A phenylalanine near the target's C-terminus is the landmark of this site, lying beside a helix that mixes hydrophobic and charged side chains. The target is a DNA-binding response regulator of the OmpR family from Cytophagales, possibly just one domain of it.

Target sequence: MKIVIIEDEVDLGILMRKFLQRQIQDSSSNSIKIATTLADGLAFIEEIKPNWVLLDNNLPDGKGLDNIESIKAFESNPHIIMMSAMTNLREEAIRRGADHFLDKPISFTEIKKILEAE

Starting minibinder, 89 residues: EDLDEFLERLLRRRGMSPREARSAFMRFLIRLADEEDEDDDDPLEIILEAIQLLRKFERQGIPPREMFKYLRQFFRRRMRRRRRRRRRQ

Predicted structure:
Amino acid sequence: MKIVIIEDEVDLGILMRKFLQRQIQDSSSNSIKIATTLADGLAFIEEIKPNWVLLDNNLPDGKGLDNIESIKAFESNPHIIMMSAMTNLREEAIRRGADHFLDKPISFTEIKKILEAE
Amino acid sequence: EDLDEFLERLLRRRGMSPREARSAFMRFLIRLADEEDEDDDDPLEIILEAIQLLRKFERQGIPPREMFKYLRQFFRRRMRRRRRRRRRQ
Repeated sequence: MKIVIIEDEVDLGILMRKFLQRQIQDSSSNSIKIATTLADGLAFIEEIKPNWVLLDNNLPDGKGLDNIESIKAFESNPHIIMMSAMTNLREEAIRRGADHFLDKPISFTEIKKILEAE
Repeated sequence: EDLDEFLERLLRRRGMSPREARSAFMRFLIRLADEEDEDDDDPLEIILEAIQLLRKFERQGIPPREMFKYLRQFFRRRMRRRRRRRRRQ
């Protein structure tokens, strides 16, 4: 399982990675990258070809919402979990190709349910 | 070092900005997460809630002393509830 977390708060990204690492049984074949900008996130997506992208909406170099289609266009076609405090973005995010949408404040219980369903 | 010792040490420090306070507390919380049982996700969930509250307090300009006071109460309440649930299960 390969995951890119795009979240501008590095400490939150680190905690998400710790949680996700606990959910993965075969850690020797897994990679979890944390990007604090969209540009770095897109570079990591190209580099590791992830199955999952955890995408925050408010990022220093743009909106996650505006990049959903570009992320889905990558070769790996990752599952996107978009995260936002703006609940009204859910329908638009799904329309643009997000596979899941989580309201902030986020819950690891909800992330775990999504990972187990796929 | 436990939460009360950590907070007492930080409360003695002067001139800490809200961002510095959140960063110090975050690093402490990540260390606590490394020490917890890998089969129990409840501590990570509690820590996640705390981080999101810290970000909210920072945006609102809450002074570090008030942040630490609230978080001490928050963790004590959550850890007490967690121990009761384990005894019943």

Every structure here was computed, and every effect on binding reflects how a prediction model judged the interface, not a measurement.

Initially, the binder's helix 2 lay along target Asp11, Ile14 and Lys18, while its helix 3 covered target Leu15, Phe19 and Phe108. Substitutions always refer to the binder. Each candidate was built from, and compared with, the best design so far, called the baseline.

## Candidate 1

L48G and Q52Y, both in helix 3, scored below the baseline. Binder Leu48 had packed against target Leu15, Ile106, Ser107 and Phe108, while binder Gln52 touched target Pro105 and hydrogen-bonded to the Ile106 backbone. Glycine removed a hydrophobic side chain and tyrosine added bulk, but the model could not place this binder reliably, leaving the cause open.

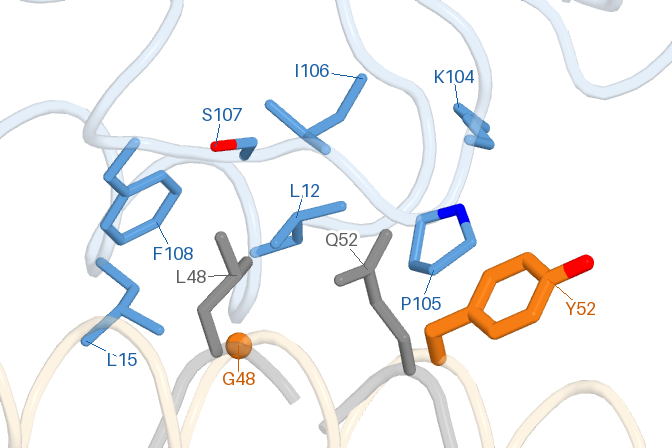
L48G and Q52Y near target Leu15, Pro105 and Phe108, with old side chains gray, new ones orange and target residues blue. Throughout, dashed lines are the polar contacts of just the one model drawn; a bond that most other predictions lack is treated as absent in the text.

## Candidate 2

The predicted effect of E36I, E38K and L44F was negative. Both loop glutamates had only grazed target Arg22, whereas binder Leu44, in helix 3, packed against target Phe19, Arg22 and Phe108. No dependable pose emerged. Removing two acids and adding a lysine near an arginine may have been unfavorable.

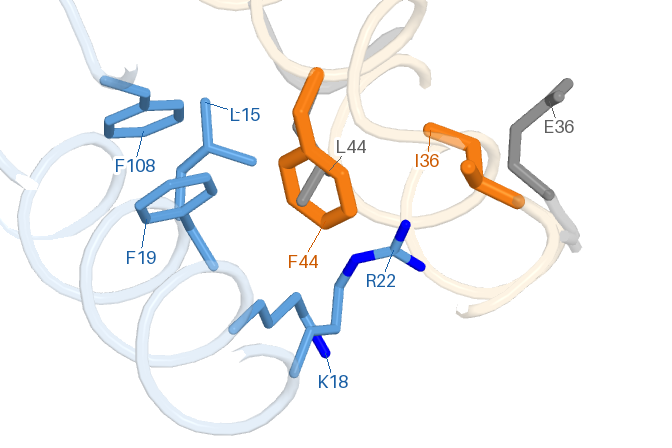
L44F and E36I, with target Phe19, Arg22 and Phe108.

## Candidate 3

L44F with E45N was predicted to be deleterious. Binder Glu45, in helix 3, had hydrogen-bonded to target Ser107 and the Phe108 backbone. Asparagine is shorter and uncharged, but with the placement uncertain, neither it nor the neighboring phenylalanine could be singled out.

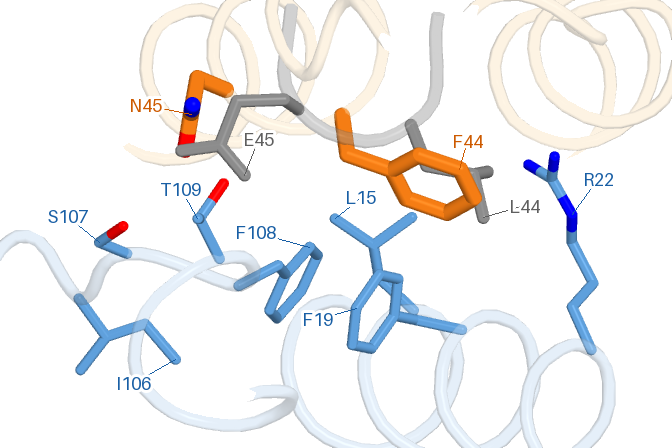
L44F and E45N, with target Phe19, Ser107 and Phe108.

## Candidate 4

R22I, E36Y and L44I brought a large predicted loss. The binder's Arg22, in helix 2, had formed a salt bridge with target Glu9, which isoleucine cannot do. The other substitutions put a ring in the loop and a β-branched side chain against the target's phenylalanines. The model settled on no clear arrangement.

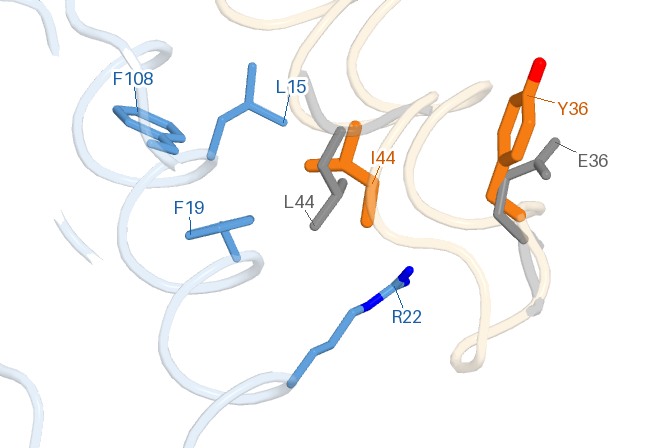
L44I and E36Y, with target Phe19, Arg22 and Phe108.

## Candidate 5

With R22K, D34Q and D41H, predicted binding was much weaker. All three binder positions had made salt bridges: Arg22 with target Glu9, Asp34 (helix 2) with target Lys18, and Asp41 (helix 3) with target Lys112. Lysine kept its charge, but both acids were lost. That may have mattered, although there was no reliable pose to inspect.

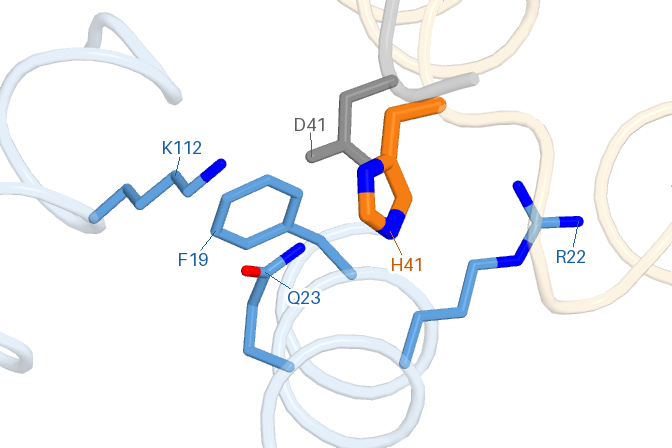
D41H, with target Phe19, Gln23 and Lys112.

## Candidate 6

M26L and E36P scored below the baseline. Binder Met26, in helix 2, had rested against target Asp11. Leucine is branched and less flexible, and proline restricts the loop backbone, so either could have disturbed the fit. The binder's placement was again uncertain.

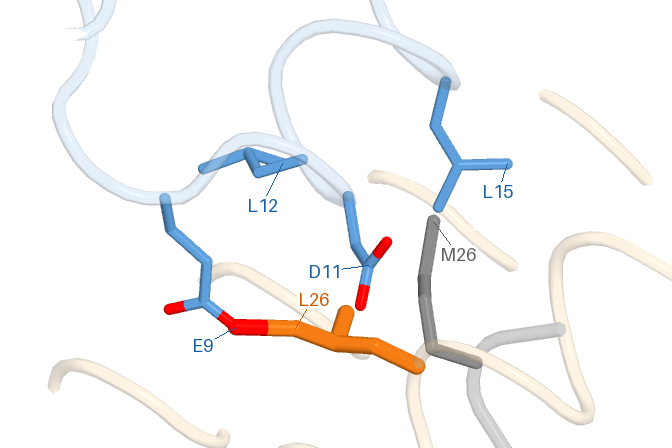
M26L, with target Asp11, Leu12 and Leu15.

## Candidate 7

L44F, R55Y and K56R, all in helix 3, produced a predicted gain and were carried forward. Binder Phe44 packed against target Lys18, Phe19 and Arg22, where a ring could meet both an aromatic partner and the aliphatic parts of long basic side chains.

Binder Arg55 had paired with target Glu7 and Asp8 but sat near the like charge of Lys104. Tyrosine removed that repulsion, hydrogen-bonded to target Glu9 and packed on Pro105. Binder position 56 made no steady contact before or after. Since L44F had also appeared in two losing candidates, its partners evidently mattered.

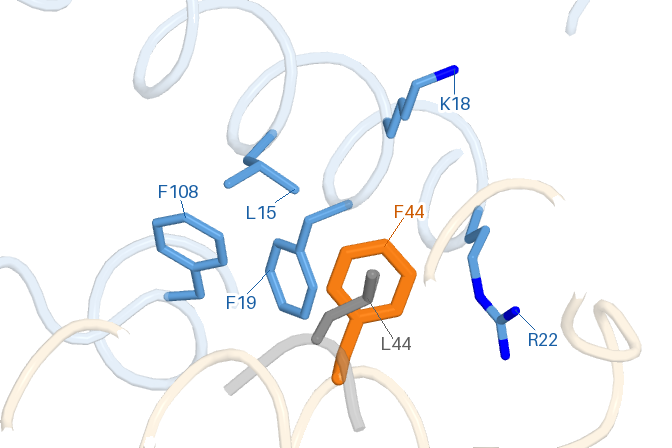
L44F, with target Lys18, Phe19 and Arg22.

## Candidate 8

E45N and I47L were predicted to be strongly deleterious. In this baseline, binder Glu45 had no steady contact and its helix 3 neighbor Ile47 only brushed target Leu15. Those sparse contacts did not explain the loss, and the candidate lacked a trustworthy pose.

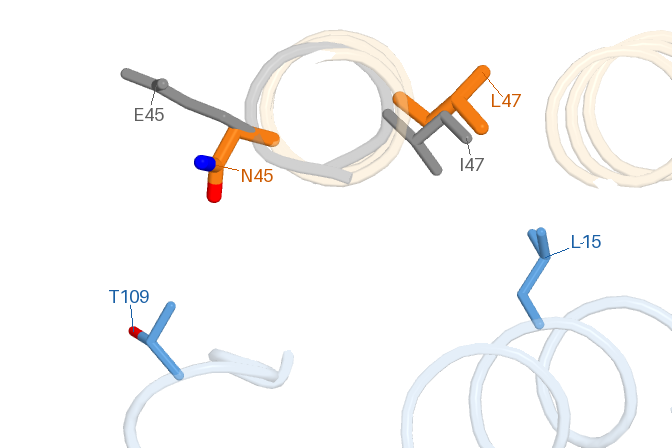
E45N and I47L near target Leu15 and Thr109, with the variant laid onto the earlier design's pose.

## Candidate 9

I30L and I47L scored far below the baseline. Binder Ile30, in helix 2, had packed against target Asp11, Ile14 and Leu15. Both substitutions preserved hydrophobicity and only moved a branch, yet no convincing pose remained. Shape may have mattered, and I47L was common to this loss and the previous one, though never tested alone.

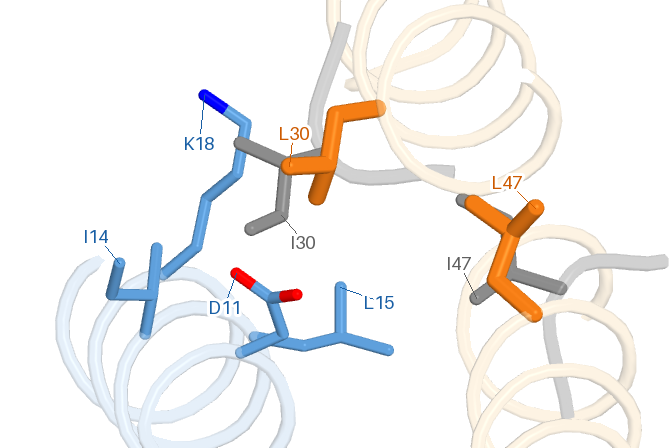
I30L and I47L, with target Asp11, Ile14 and Leu15.

## Candidate 10

Predicted binding was weaker with R19N and Y55R. Binder position 19, in helix 2, had no steady contact in either form. Restoring binder Arg55 removed the tyrosine's contacts with target Glu9 and Pro105 and put a positive charge back near Lys104. This suggested that tyrosine had contributed to the earlier gain, although R19N could have acted indirectly.

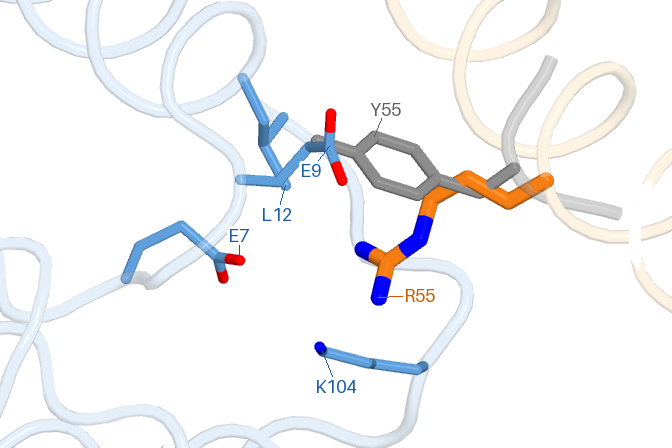
Y55R near target Glu9 and Lys104, with the old binder laid onto the new pose.

## Candidate 11

R27Q, E45N and L48G gave a large predicted gain and became the baseline. In helix 2, binder Gln27 replaced a salt bridge to target Asp11 with a hydrogen bond. Binder position 45 still lacked steady contacts, and position 48 still only skimmed target Phe108.

Elsewhere, binder Phe44 gained packing against target Leu15 and Phe108, while binder Tyr55 lost its bond to target Glu9. Removing the leucine may have let helix 3 settle differently. E45N and L48G had both appeared in losing candidates, so any benefit seemed to depend on context.

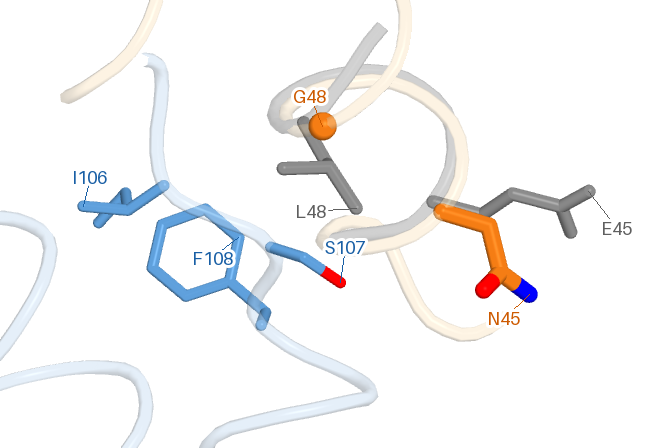
L48G and E45N, with target Ile106, Ser107 and Phe108.

## Candidate 12

M26A and D41I were predicted to be beneficial, and both were kept. Binder Asp41 had by now no steady contact, whereas isoleucine packed against target Phe19, Phe108 and Lys112, plausibly a better match for that largely hydrophobic surface. Binder Ala26 retained the methionine's contact with target Asp11 but lost Leu12. The pose also shifted, and binder Arg22 switched its salt bridge from target Glu9 to Asp11. Neither substitution could be credited alone.

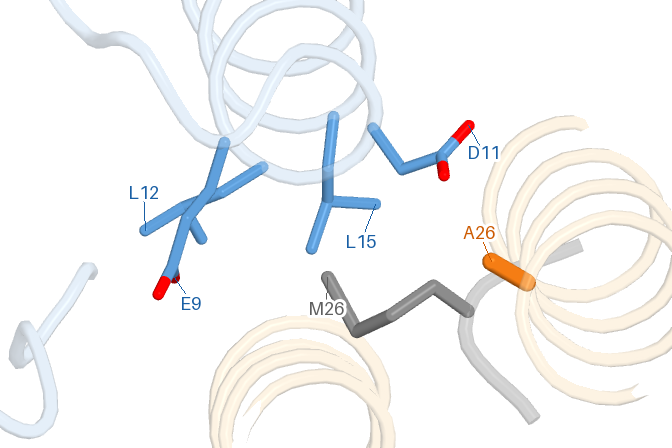
M26A, with target Asp11, Leu12 and Leu15.

## Candidate 13

For I30H, E38D and R59L, the predicted effect was negative. Binder His30 kept the isoleucine's packing on target Asp11 and Ile14 and added hydrogen bonds, while loop position 38 stayed marginal. Binder Leu59, in helix 3, lost the arginine's salt bridge with target Glu9, and binder Asp34 lost its bridge to target Arg22. The missing charge pairs may have outweighed the new bonds.

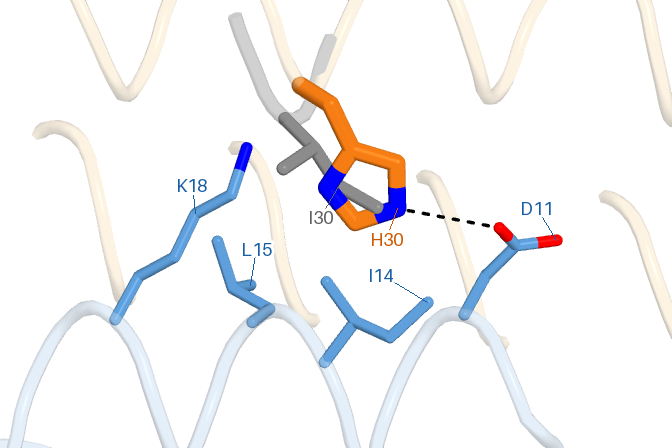
I30H, with target Asp11, Ile14 and Lys18.

## Candidate 14

S23E, F44Q and Y55E scored far below the baseline, with no reliable pose. Binder Ser23, in helix 2, had no steady contact, but binder Phe44 had spanned target Leu15, Lys18, Phe19, Arg22 and Phe108. Binder Tyr55 had packed on target Glu9 and Asp11 and hydrogen-bonded to Val10 and Asp11. A polar amide in the hydrophobic patch and an acid among acids were both likely liabilities.

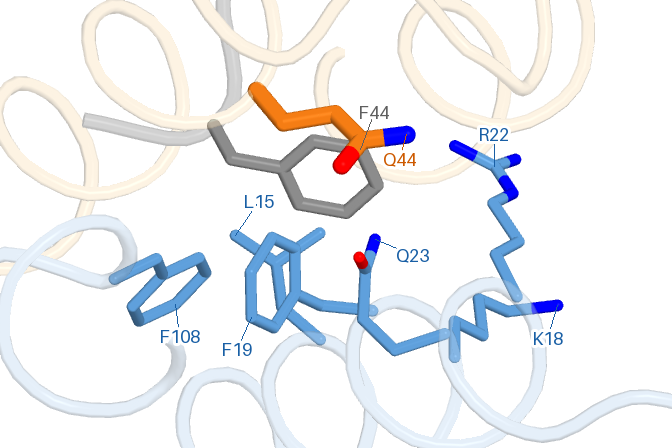
F44Q, with target Leu15, Phe19 and Phe108.

## Candidate 15

A large predicted loss followed R22K, E35M and Y55N. Binder Lys22 kept the salt bridge to target Asp11 and added one to Glu9, while position 35, in helix 2, remained peripheral. Binder Asn55 still touched target Glu9 but lost the tyrosine's hydrogen bonds, probably for lack of reach. That was the clearest suspect, though R22K had featured in another large loss.

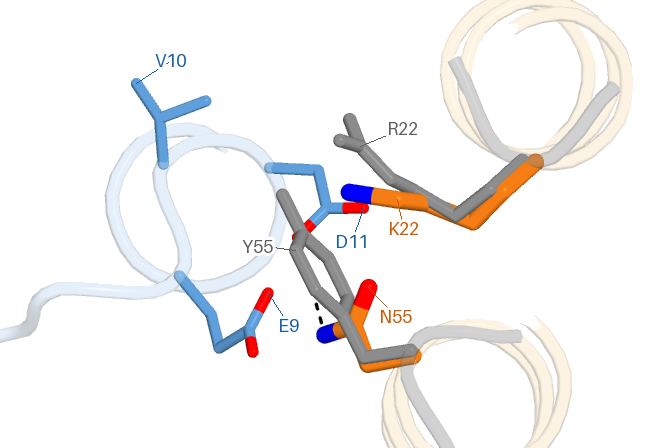
Y55N and R22K, with target Glu9, Val10 and Asp11.

## Candidate 16

A24G, Q52Y and R81E were predicted to be neutral, so the baseline stayed. Binder positions 24 (helix 2) and 81 (a loop) had no steady contacts either way. Binder Tyr52 kept the glutamine's packing on target Pro105 and exchanged Leu12 for Lys104, apparently an even trade.

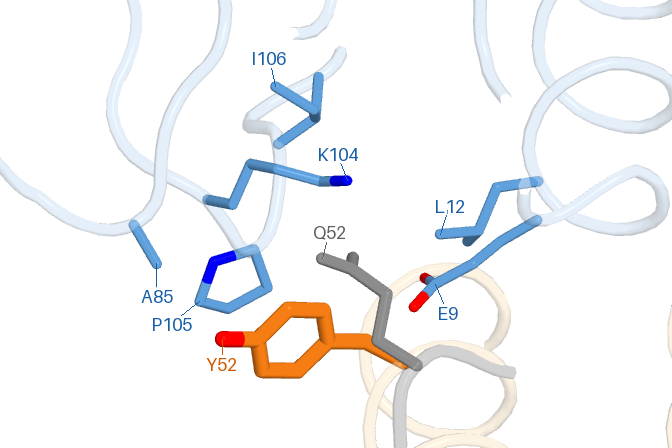
Q52Y, with target Leu12, Lys104 and Pro105.

## Candidate 17

Predicted binding fell sharply with A33W, E35Y and E36Q. Binder Ala33, in helix 2, and Glu36 had made backbone hydrogen bonds with target Arg22. Both bonds vanished, as did position 35's faint contact. Binder Trp33 packed against target Lys18, Phe19 and Arg22, but its bulk may have displaced its neighbors: binder Asp34 lost packing on target Lys18, and binder Ile41 on target Phe19.

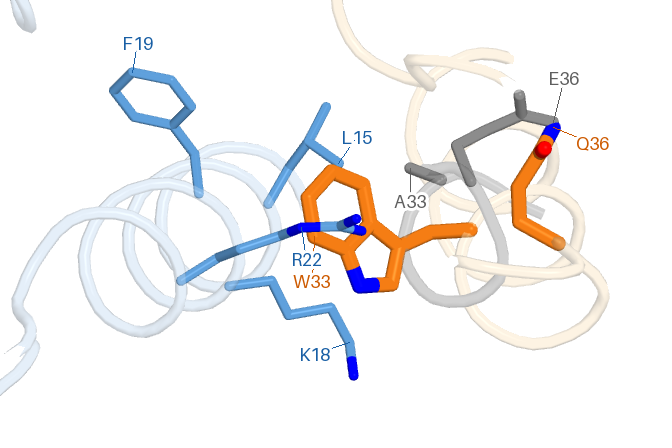
A33W and E36Q, with target Lys18, Phe19 and Arg22.

## Candidate 18

The predicted effect of I30P, D34W and N45Y was strongly negative. Binder positions 30 and 34 lost all steady contacts, including the salt bridges to target Lys18 and Arg22, and proline may have distorted helix 2. Binder Tyr45 packed on target Ser107 in place of the asparagine's hydrogen bonds to Thr109 and the Phe108 backbone. The pose shifted, bringing binder Phe6 onto target Asp11, Ile14 and Leu15.

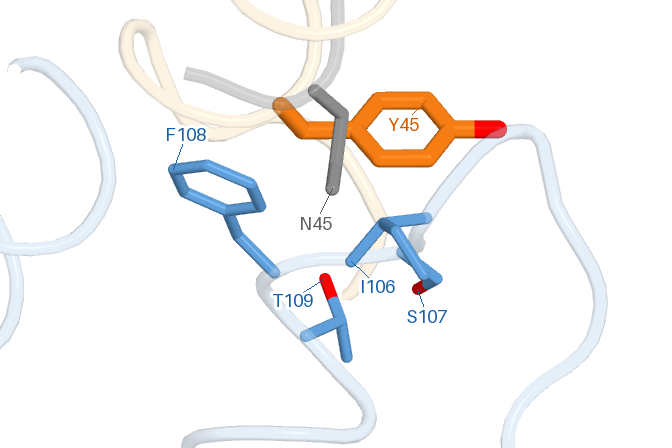
N45Y, with target Ser107, Phe108 and Thr109.

## Candidate 19

E35A with Q52Y scored about level with the baseline and was not kept. Binder Ala35 gave up only a glancing contact with target Arg22, and binder Tyr52 again traded target Leu12 for Lys104. Both positions seemed tolerant in this setting.

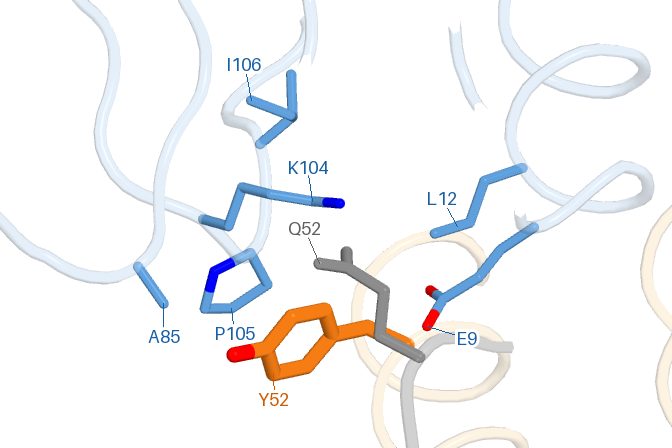
Q52Y, with target Leu12, Lys104 and Pro105.

## The resulting design

Candidate 12 was the best overall, scoring far above the start with a confidently predicted interface. It carried M26A, R27Q, D41I, L44F, E45N, L48G, R55Y and K56R.

Final sequence: EDLDEFLERLLRRRGMSPREARSAFAQFLIRLADEEDEDDIDPFNIIGEAIQLLYRFERQGIPPREMFKYLRQFFRRRMRRRRRRRRRQ

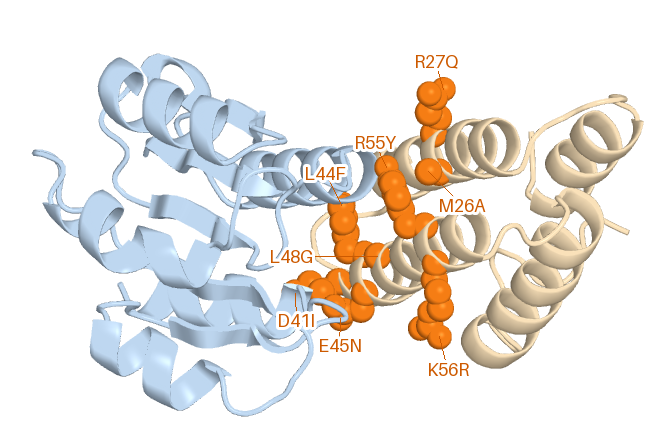
The final complex, with the target pale blue, the binder pale orange and side chains that differ from the start shown as orange spheres.

## What this target wants

The predictions favored hydrophobic cover for target Leu15, Phe19 and Phe108, supplied by binder Phe44 and Ile41, with Ile47 and Ile51 also against Leu15. Nearby, they favored small residues at binder positions 26 and 48, and an asparagine at 45 that hydrogen-bonded to target Thr109 and the Phe108 backbone.

Around that core, the favored design matched the target's charges. Binder Tyr55, Arg22 and Arg59 engaged the acidic stretch from target Glu9 to Asp11. Binder Asp34 paired with target Lys18 and Arg22, while binder Ile30 packed along target Ile14.

The predictions disfavored combinations that put glutamine at binder position 44, replaced Tyr55 or Ile30, crowded Ala33, removed the charge at 34 or 59, or put leucine at 47. Because substitutions always came in groups, these preferences remain inferences, and several that appeared in losing candidates were later part of a predicted gain.